# Substitutions in a nanobody against succinate dehydrogenase assembly factor 2

The target is mitochondrial succinate dehydrogenase assembly factor 2 from Obtectomera, a group of moths and butterflies. The sequence used may cover just one domain.

Target: MLENDLLLSTFAKKYLDDFSEEQTMMYDRLINSPSNDWDIFYWIVEKKPTPKEFDNEIMNLLKRHAKNEERTALRQPDLH

Starting nanobody: QVQLVESGGGLVQAGGSLRLSCAASGNLGSLNIWGWYRQTPGSQRELVATIFSANGNFAGNTNYVDSVKGRFTISGDNAKNTVYLQMSSLKPEDTAVYYCNLEDYYFGTSERYDYWGQGTQVTVSS

In silico complex, binder last:
């Protein structure tokens, strides 16, 4: 899913280097979960509730990141 | 519980500089988004700049609103749990109350907290 790939890649570039080993493992478990990529995206954009096992600070930061990326895209000239 | 205290505001002539400080007290979470916002009477608060810190370390991951890019710099001091806004080339339109904000996330939980300081006035005379 192209939108999910861009969201996750920009998130990783921005934040992942500053995570602890435990936080990195939490992120890793999320993106490698048996759930499909559509479910992960819907959790992040809050169209479906986040499962308890992933309802943590990594998911909260992802949700914030998704809102900021959406807002930035809407503000750009030509709406690229 | 976290408390934020801003300082460093004041009156300055256009073209001048000020440095705002925001010190956090209490136990911070594992991931923190620090922000400076500003507000004039009759308007909503405007984001000015953000900086990210994780596990007690400032990452240098910063963002700025276009109107302050090249003039303002946000930075942090790990040892003091303090962020700064260095403001240069100040203009009368930068006149506002500046607020410190902290979005605070705790390890292994869904808990998140949003803290605000009391604000510090910046007045830029023409």
């Amino acid at each position: 899913m192209l939108e999910n790939d861009l969201l996750l890649s920009t998130f990783a570039k921005k934040y992942l280097d500053d995570f602890s080993e435990e936080q990195t493992m939490m992120y890793d478990r999320l993106i490698n979960s048996p759930s499909n990529d559509w479910d992960i995206f819907y959790w992040i954009v809050e169209k479906k509730p986040t499962p308890k096992e992933f309802d943590n600070e990594i998911m909260n930061l992802l949700k914030r990141h998704a809102k900021n990326e959406e807002r930035t895209a809407l503000r750009q000239p030509d709406l690229h | 519980q976290v408390q934020l205290v801003e300082s460093g505001g004041g009156l300055v002539q256009a073209g001048g500089s000020l440095r705002l400080s925001c010190a956090a007290s209490g136990n911070l979470g594992s991931l923190n988004i620090w922000g400076w916002y500003r507000q004039t009477p009759g308007s909503q608060r405007e984001l000015v700049a953000t900086i990210f810190s994780a596990n007690g370390n400032f990452a240098g991951n910063t963002n700025y609103v276009d109107s302050v890019k090249g003039r303002f710099t946000i930075s942090g001091d790990n040892a003091k749990n303090t962020v700064y806004l260095q403001m240069s080339s100040l203009k009368p339109e930068d006149t506002a109350v500046y607020y410190c904000n902290l979005e605070d996330y705790y390890f292994g939980t869904s808990e998140r907290y949003d803290y605000w300081g009391q604000g510090t006035q910046v007045t830029v005379s023409s």

The site is mostly helical, with one stretch running from K14 to M26 and another from D55 to K67. It mixes hydrophobic residues (Y15, F19, M26, L61) with acidic ones (D18, E22, D55, E57) and basic ones (K14, R64). The nanobody meets it mainly through its three binding loops, CDR1, CDR2 and CDR3.

All structures and effects here come from a predictive model, and real binding may differ. Numbering is sequential along each chain, not by an antibody scheme. Substitutions are always in the nanobody, and each mutant is compared with the baseline, the best design so far.

## L31Y/G108S/E111K

In CDR1, L31 rests against the target's F19, E57 and L61. In CDR3, the backbone of G108 hydrogen-bonds to the target's E57, while E111 only grazes its N60.

The thing to know about this mutant is that it greatly weakens the predicted interaction. The model cannot place it reliably, so the baseline stays. Tyrosine may crowd the leucine's space, serine may restrict a turn, or the charge reversal may matter; we cannot separate them.

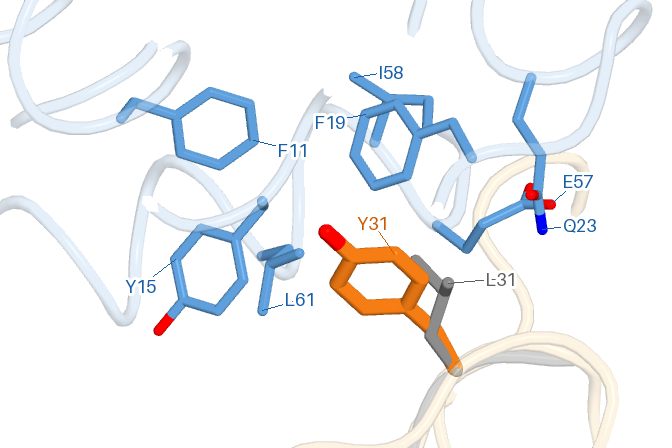
L31Y laid onto the baseline pose near the target's F19, E57 and L61, with the old side chain gray, the new one orange and target residues blue. Only one of the repeated predictions is pictured each time, with dashes for its possible hydrogen bonds; the text goes by what most predictions agree on, which may be fewer bonds.

## F107H

F107, in CDR3, lies against the target's E22, Q23, M26 and E57.

My guess, from the prediction, is that F107H strengthens binding. Histidine keeps contact with E22, M26 and E57 and adds hydrogen bonds to both glutamates. A ring with polar nitrogens probably suits this acidic patch better than a plain hydrocarbon ring. This mutant becomes the baseline.

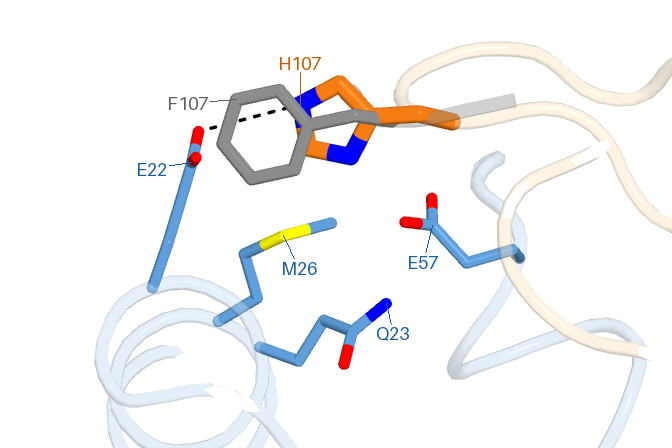
F107H with the target's E22, Q23, M26 and E57.

## Y105F/Y106P/G108E

Within CDR3, Y105 contacts the target's E57, N60 and L61. Y106 brushes E57, and G108 bonds to it through the backbone.

The short version for this mutant: likely no change in predicted binding. F105 extends its contact to the target's R64, and P106 remains peripheral. E108 keeps the backbone bond but brings negative charge near the target's E22. Gains and costs may cancel, and the baseline stays.

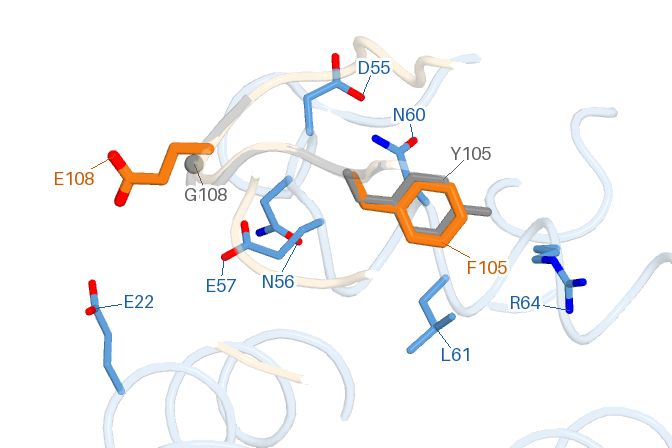
Y105F and G108E with target residues including E22, E57, N60, L61 and R64.

## S30N/F52L/A54I

S30, in CDR1, hydrogen-bonds to the target's E57. In CDR2, F52 sits among the target's Y15, D18, F19 and L61, and A54 touches D18.

The thing to know here is that the modelled interaction becomes far weaker. No dependable binding position emerges, and we keep the baseline. Losing the aromatic ring could leave a gap and isoleucine could crowd D18, but neither is tested alone here.

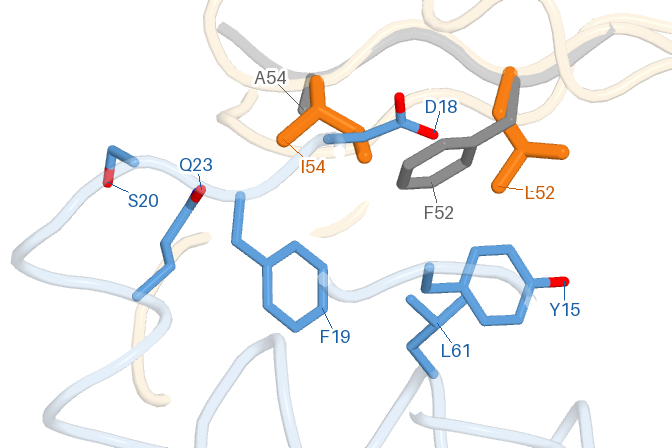
F52L and A54I laid onto the baseline pose near the target's Y15, D18, F19 and L61.

## D104N/Y106P/H107F

The nanobody's D104 has no stable target contact, Y106 skims the target's E57, and H107 hydrogen-bonds to its E22 and E57.

My guess is that this combination weakens binding, as computed. N104 and P106 still make little or no contact. F107 lies against E22, M26 and E57 without the hydrogen bonds. Their loss is a plausible cause, though the other substitutions could contribute. The baseline is unchanged.

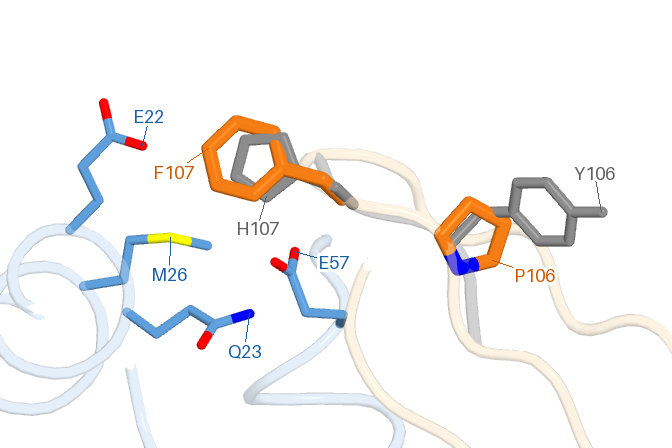
H107F and Y106P with the target's E22, Q23, M26 and E57.

## F52A

The ring of F52 spans the target's Y15, D18, F19 and L61. Alanine leaves only a methyl group.

The short version for F52A: likely much worse binding, with no convincing complex predicted. This single substitution points directly at the ring, which probably anchors the nanobody by covering hydrophobic surface on both stretches of the site. We retain F52.

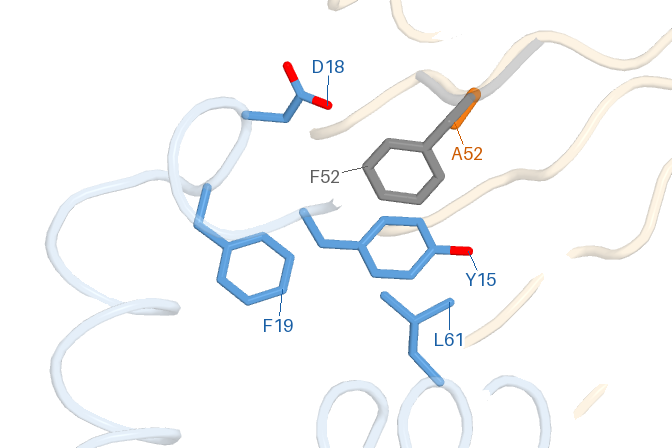
F52A laid onto the baseline pose beside the target's Y15, D18, F19 and L61.

## G108E

The nanobody's G108 meets the target's E57 through a backbone hydrogen bond.

The thing to know about G108E alone is that it sharply weakens the predicted interaction. The model finds no trustworthy arrangement, so glycine stays. Charge repulsion or lost backbone freedom could be responsible. Yet the same glutamate is tolerated alongside Y105F/Y106P, so any penalty seems to depend on the rest of the loop.

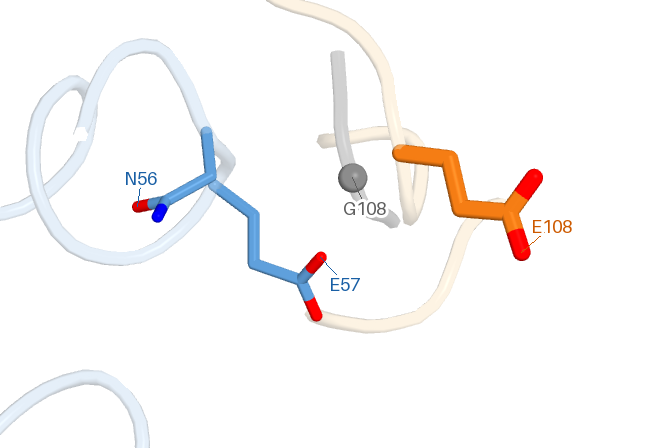
G108E with the target's N56 and E57.

## L31I

L31 touches the target's F19, E57 and L61. Isoleucine is the same size but branches closer to the backbone.

My guess is that L31I leaves modelled binding about the same. I31 retains E57 and L61 but loses F19, while contacts elsewhere shift a little. Similar hydrophobic bulk appears sufficient. With no clear gain, the baseline keeps leucine.

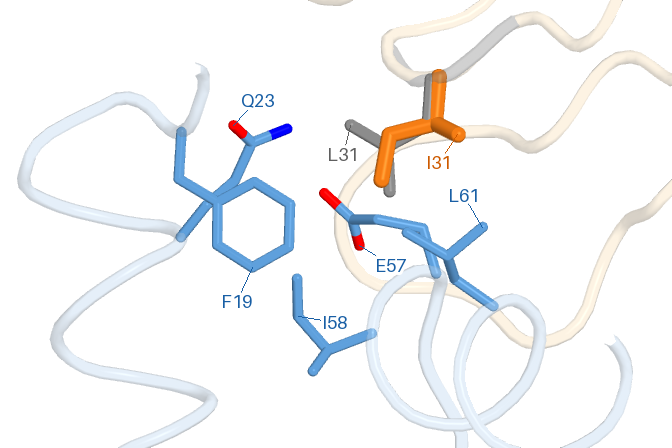
L31I with the target's F19, E57 and L61.

## S30N/L31M/F52Y

S30 hydrogen-bonds to the target's E57, while L31 and F52 share its hydrophobic surface around F19 and L61.

The short version for these three: likely far worse binding in the prediction. The docking becomes uncertain, and the baseline stands. Each substitution looks conservative, but each lengthens a side chain, so together they may overfill a close fit. We cannot blame the tyrosine hydroxyl alone.

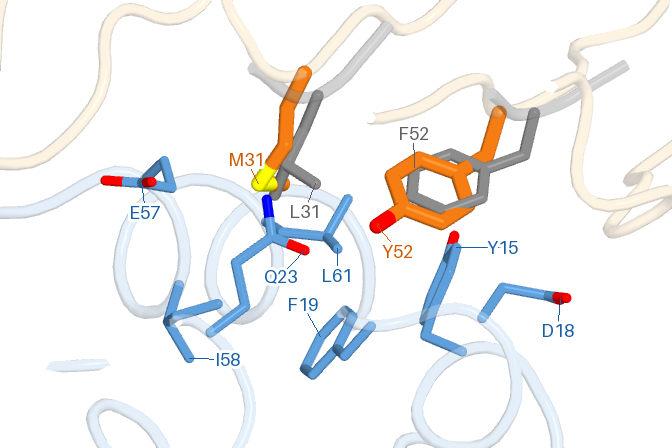
L31M and F52Y with target residues including Y15, D18, F19, E57 and L61.

## Y105F/Y106P/S110D

Y105 lies on the target's E57, N60 and L61, with Y106 just reaching E57. The backbone of S110 hydrogen-bonds to the target's D55 and N60.

The thing to know about this set is that it strengthens the predicted interaction. F105 again reaches the target's R64, and the backbone of the nanobody's T109 now bonds to N60. D110 touches D55 despite their like charges, which is hardly an obvious advantage. Proline may help hold the loop in a useful shape, but no substitution earns individual credit. All three enter the baseline.

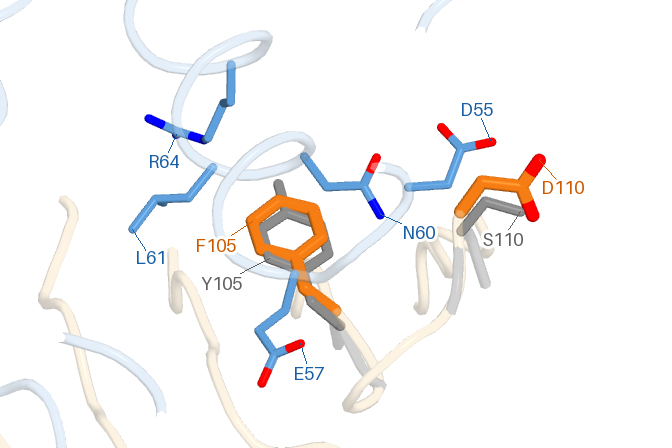
Y105F and S110D with the target's D55, E57, N60, L61 and R64.

## D104S

D104, in CDR3, makes no lasting contact with the target.

My guess, following the model, is that D104S strengthens binding. Serine makes no lasting contact either, although the nanobody's I33 now touches the target's Y15. The contacts do not really explain the gain; an indirect effect on loop shape or charge is possible. D104S is carried forward.

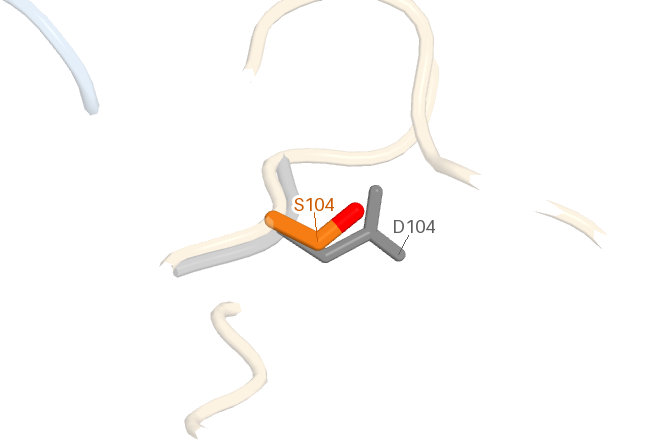
D104S, with no target residue close enough to be drawn.

## S30V

S30 offers its hydroxyl to the target's E57.

The short version for S30V: likely worse predicted binding. Valine touches E57 but cannot hydrogen-bond through its side chain, and the nanobody's H107 also loses its bond to the target's E22. A small polar group probably suits this carboxylate better. Serine stays.

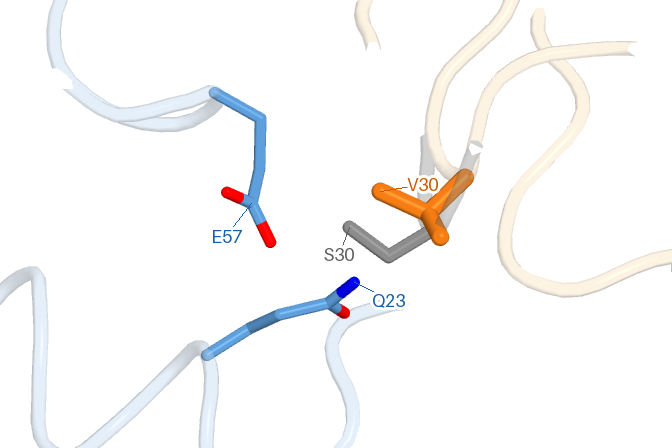
S30V with the target's Q23 and E57.

## I33D/F52V/D110T

I33, in CDR1, contacts the target's Y15, L61 and R64. F52 covers its Y15, D18 and L61, while D110 touches D55 and bonds to N60 through the backbone.

The thing to know about this mutant is that the computed interaction is much weaker. Its placement is unreliable, and the baseline holds. Adding charge to a hydrophobic patch while removing the ring beside it is a plausible cause, though the effects are not separated.

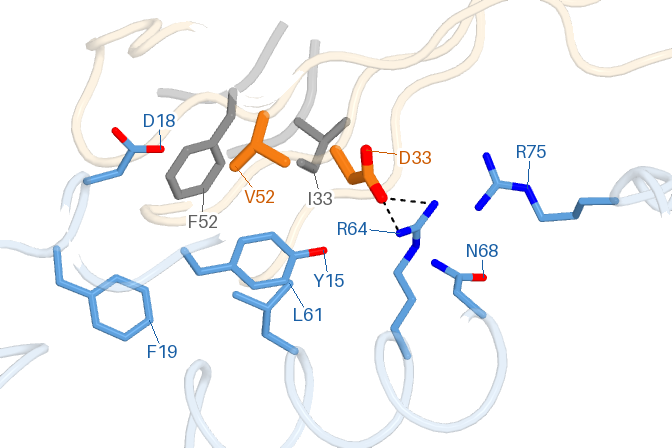
I33D and F52V with target residues including Y15, D18, L61 and R64.

## E111D

The backbone of E111 hydrogen-bonds to the target's N60.

My guess is that E111D leaves predicted binding essentially unchanged. Aspartate keeps that bond and the same charge, which probably explains why shortening the side chain matters little. The baseline keeps glutamate.

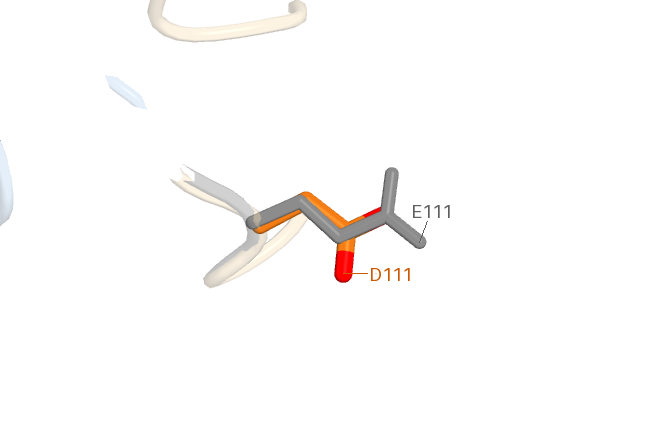
E111D, with no target residue near enough to be drawn.

## N55R

The nanobody's N55, in CDR2, hydrogen-bonds to the target's Q23.

The short version for N55R: likely far worse binding, as the model settles on no reliable complex. Arginine might seem attractive near the target's D18, but it may be too long to preserve the Q23 bond or fit the space. We keep asparagine.

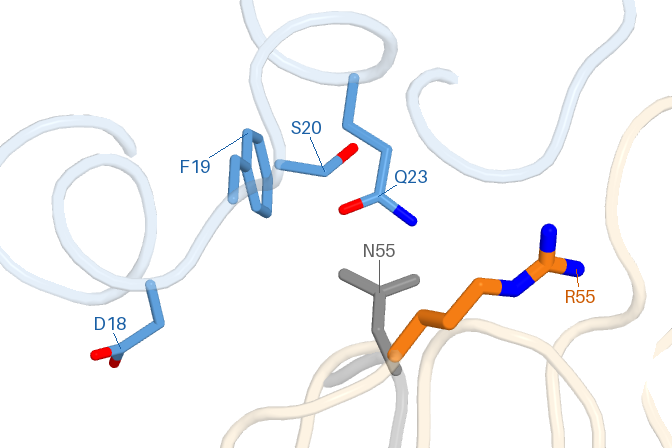
N55R with the target's D18, F19, S20 and Q23.

## H107F

H107 hydrogen-bonds to the target's E22 and E57 and lies against its M26.

The thing to know about H107F alone is that it weakens the modelled interaction. Phenylalanine touches both glutamates but loses the hydrogen bonds and the M26 contact. This mirrors F107H in a different CDR3 background, supporting the inference that the ring's polarity matters. Histidine remains.

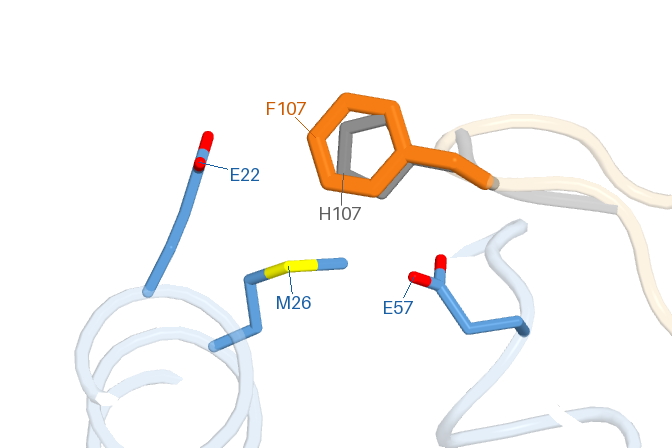
H107F with the target's E22, M26 and E57.

## S30I/F52I/G108D

S30 and the backbone of G108 both hydrogen-bond to the target's E57. F52 rests on its Y15, D18 and L61.

My guess, given the prediction, is that this trio greatly weakens binding. No credible binding position is found, so the baseline stays. Losing the hydroxyl, losing the ring and adding acid near E57 could each contribute.

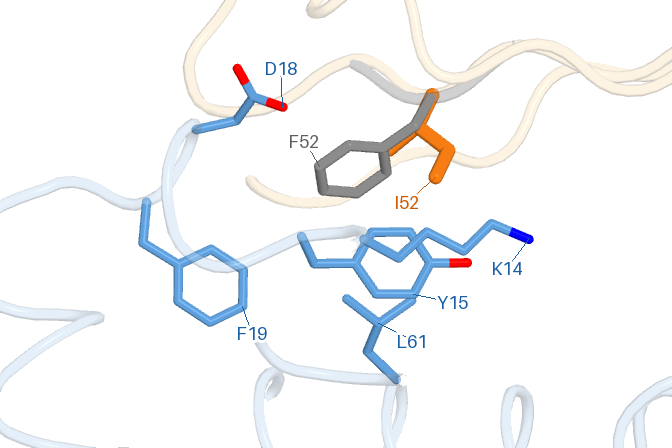
F52I laid onto the baseline pose near the target's K14, Y15, D18, F19 and L61.

## D110G

D110 sits against the target's like-charged D55 and bonds to its N60 through the backbone.

The short version for D110G: likely no change in computed binding. Glycine keeps the N60 bond, removes the charge pairing and forms a backbone bond with D55. The aspartate side chain therefore seems dispensable, but with no clear gain it stays.

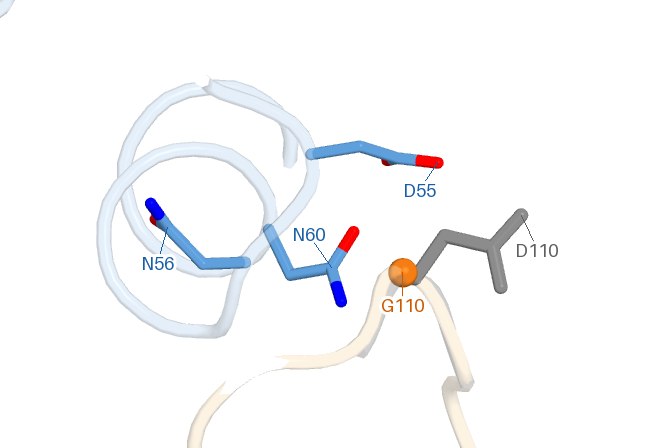
D110G with the target's D55, N56 and N60.

## The best design

The best design carries D104S/Y105F/Y106P/F107H/S110D, all in CDR3. It is predicted to bind far better than the starting nanobody, with a confidently modelled interface.

Final nanobody: QVQLVESGGGLVQAGGSLRLSCAASGNLGSLNIWGWYRQTPGSQRELVATIFSANGNFAGNTNYVDSVKGRFTISGDNAKNTVYLQMSSLKPEDTAVYYCNLESFPHGTDERYDYWGQGTQVTVSS

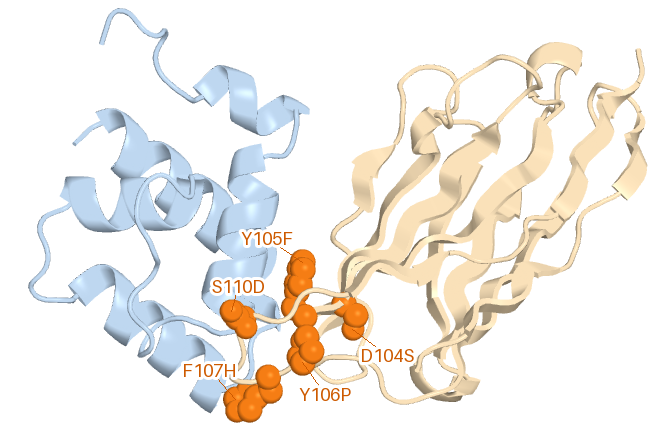
The whole final complex, with the target pale blue, the nanobody pale orange and side chains that differ from the start as orange spheres.

## What the target wants

The predictions favor hydrophobic cover over the target's Y15, F19 and L61, supplied by the nanobody's L31, I33 and F52. Isoleucine also serves at 31. Every mutant replacing F52 fares far worse, although only alanine is tested alone.

Around the target's E22, Q23 and E57, they favor compact hydrogen-bonding side chains: serine at nanobody position 30, asparagine at 55 and histidine at 107. Glycine is the safest choice at 108.

Near the target's N60 and R64, the favored CDR3 has F105 and P106, supported only in combination, and S104, whose benefit seems indirect. Its E103 forms a salt bridge with R64 but is never varied. Positions 110 and 111 bond through the backbone and tolerate glycine and aspartate, respectively.

The predictions argue against removing the ring at 52, putting purely hydrophobic side chains at 30 or 107, placing arginine at 55, or adding glutamate at 108 on its own.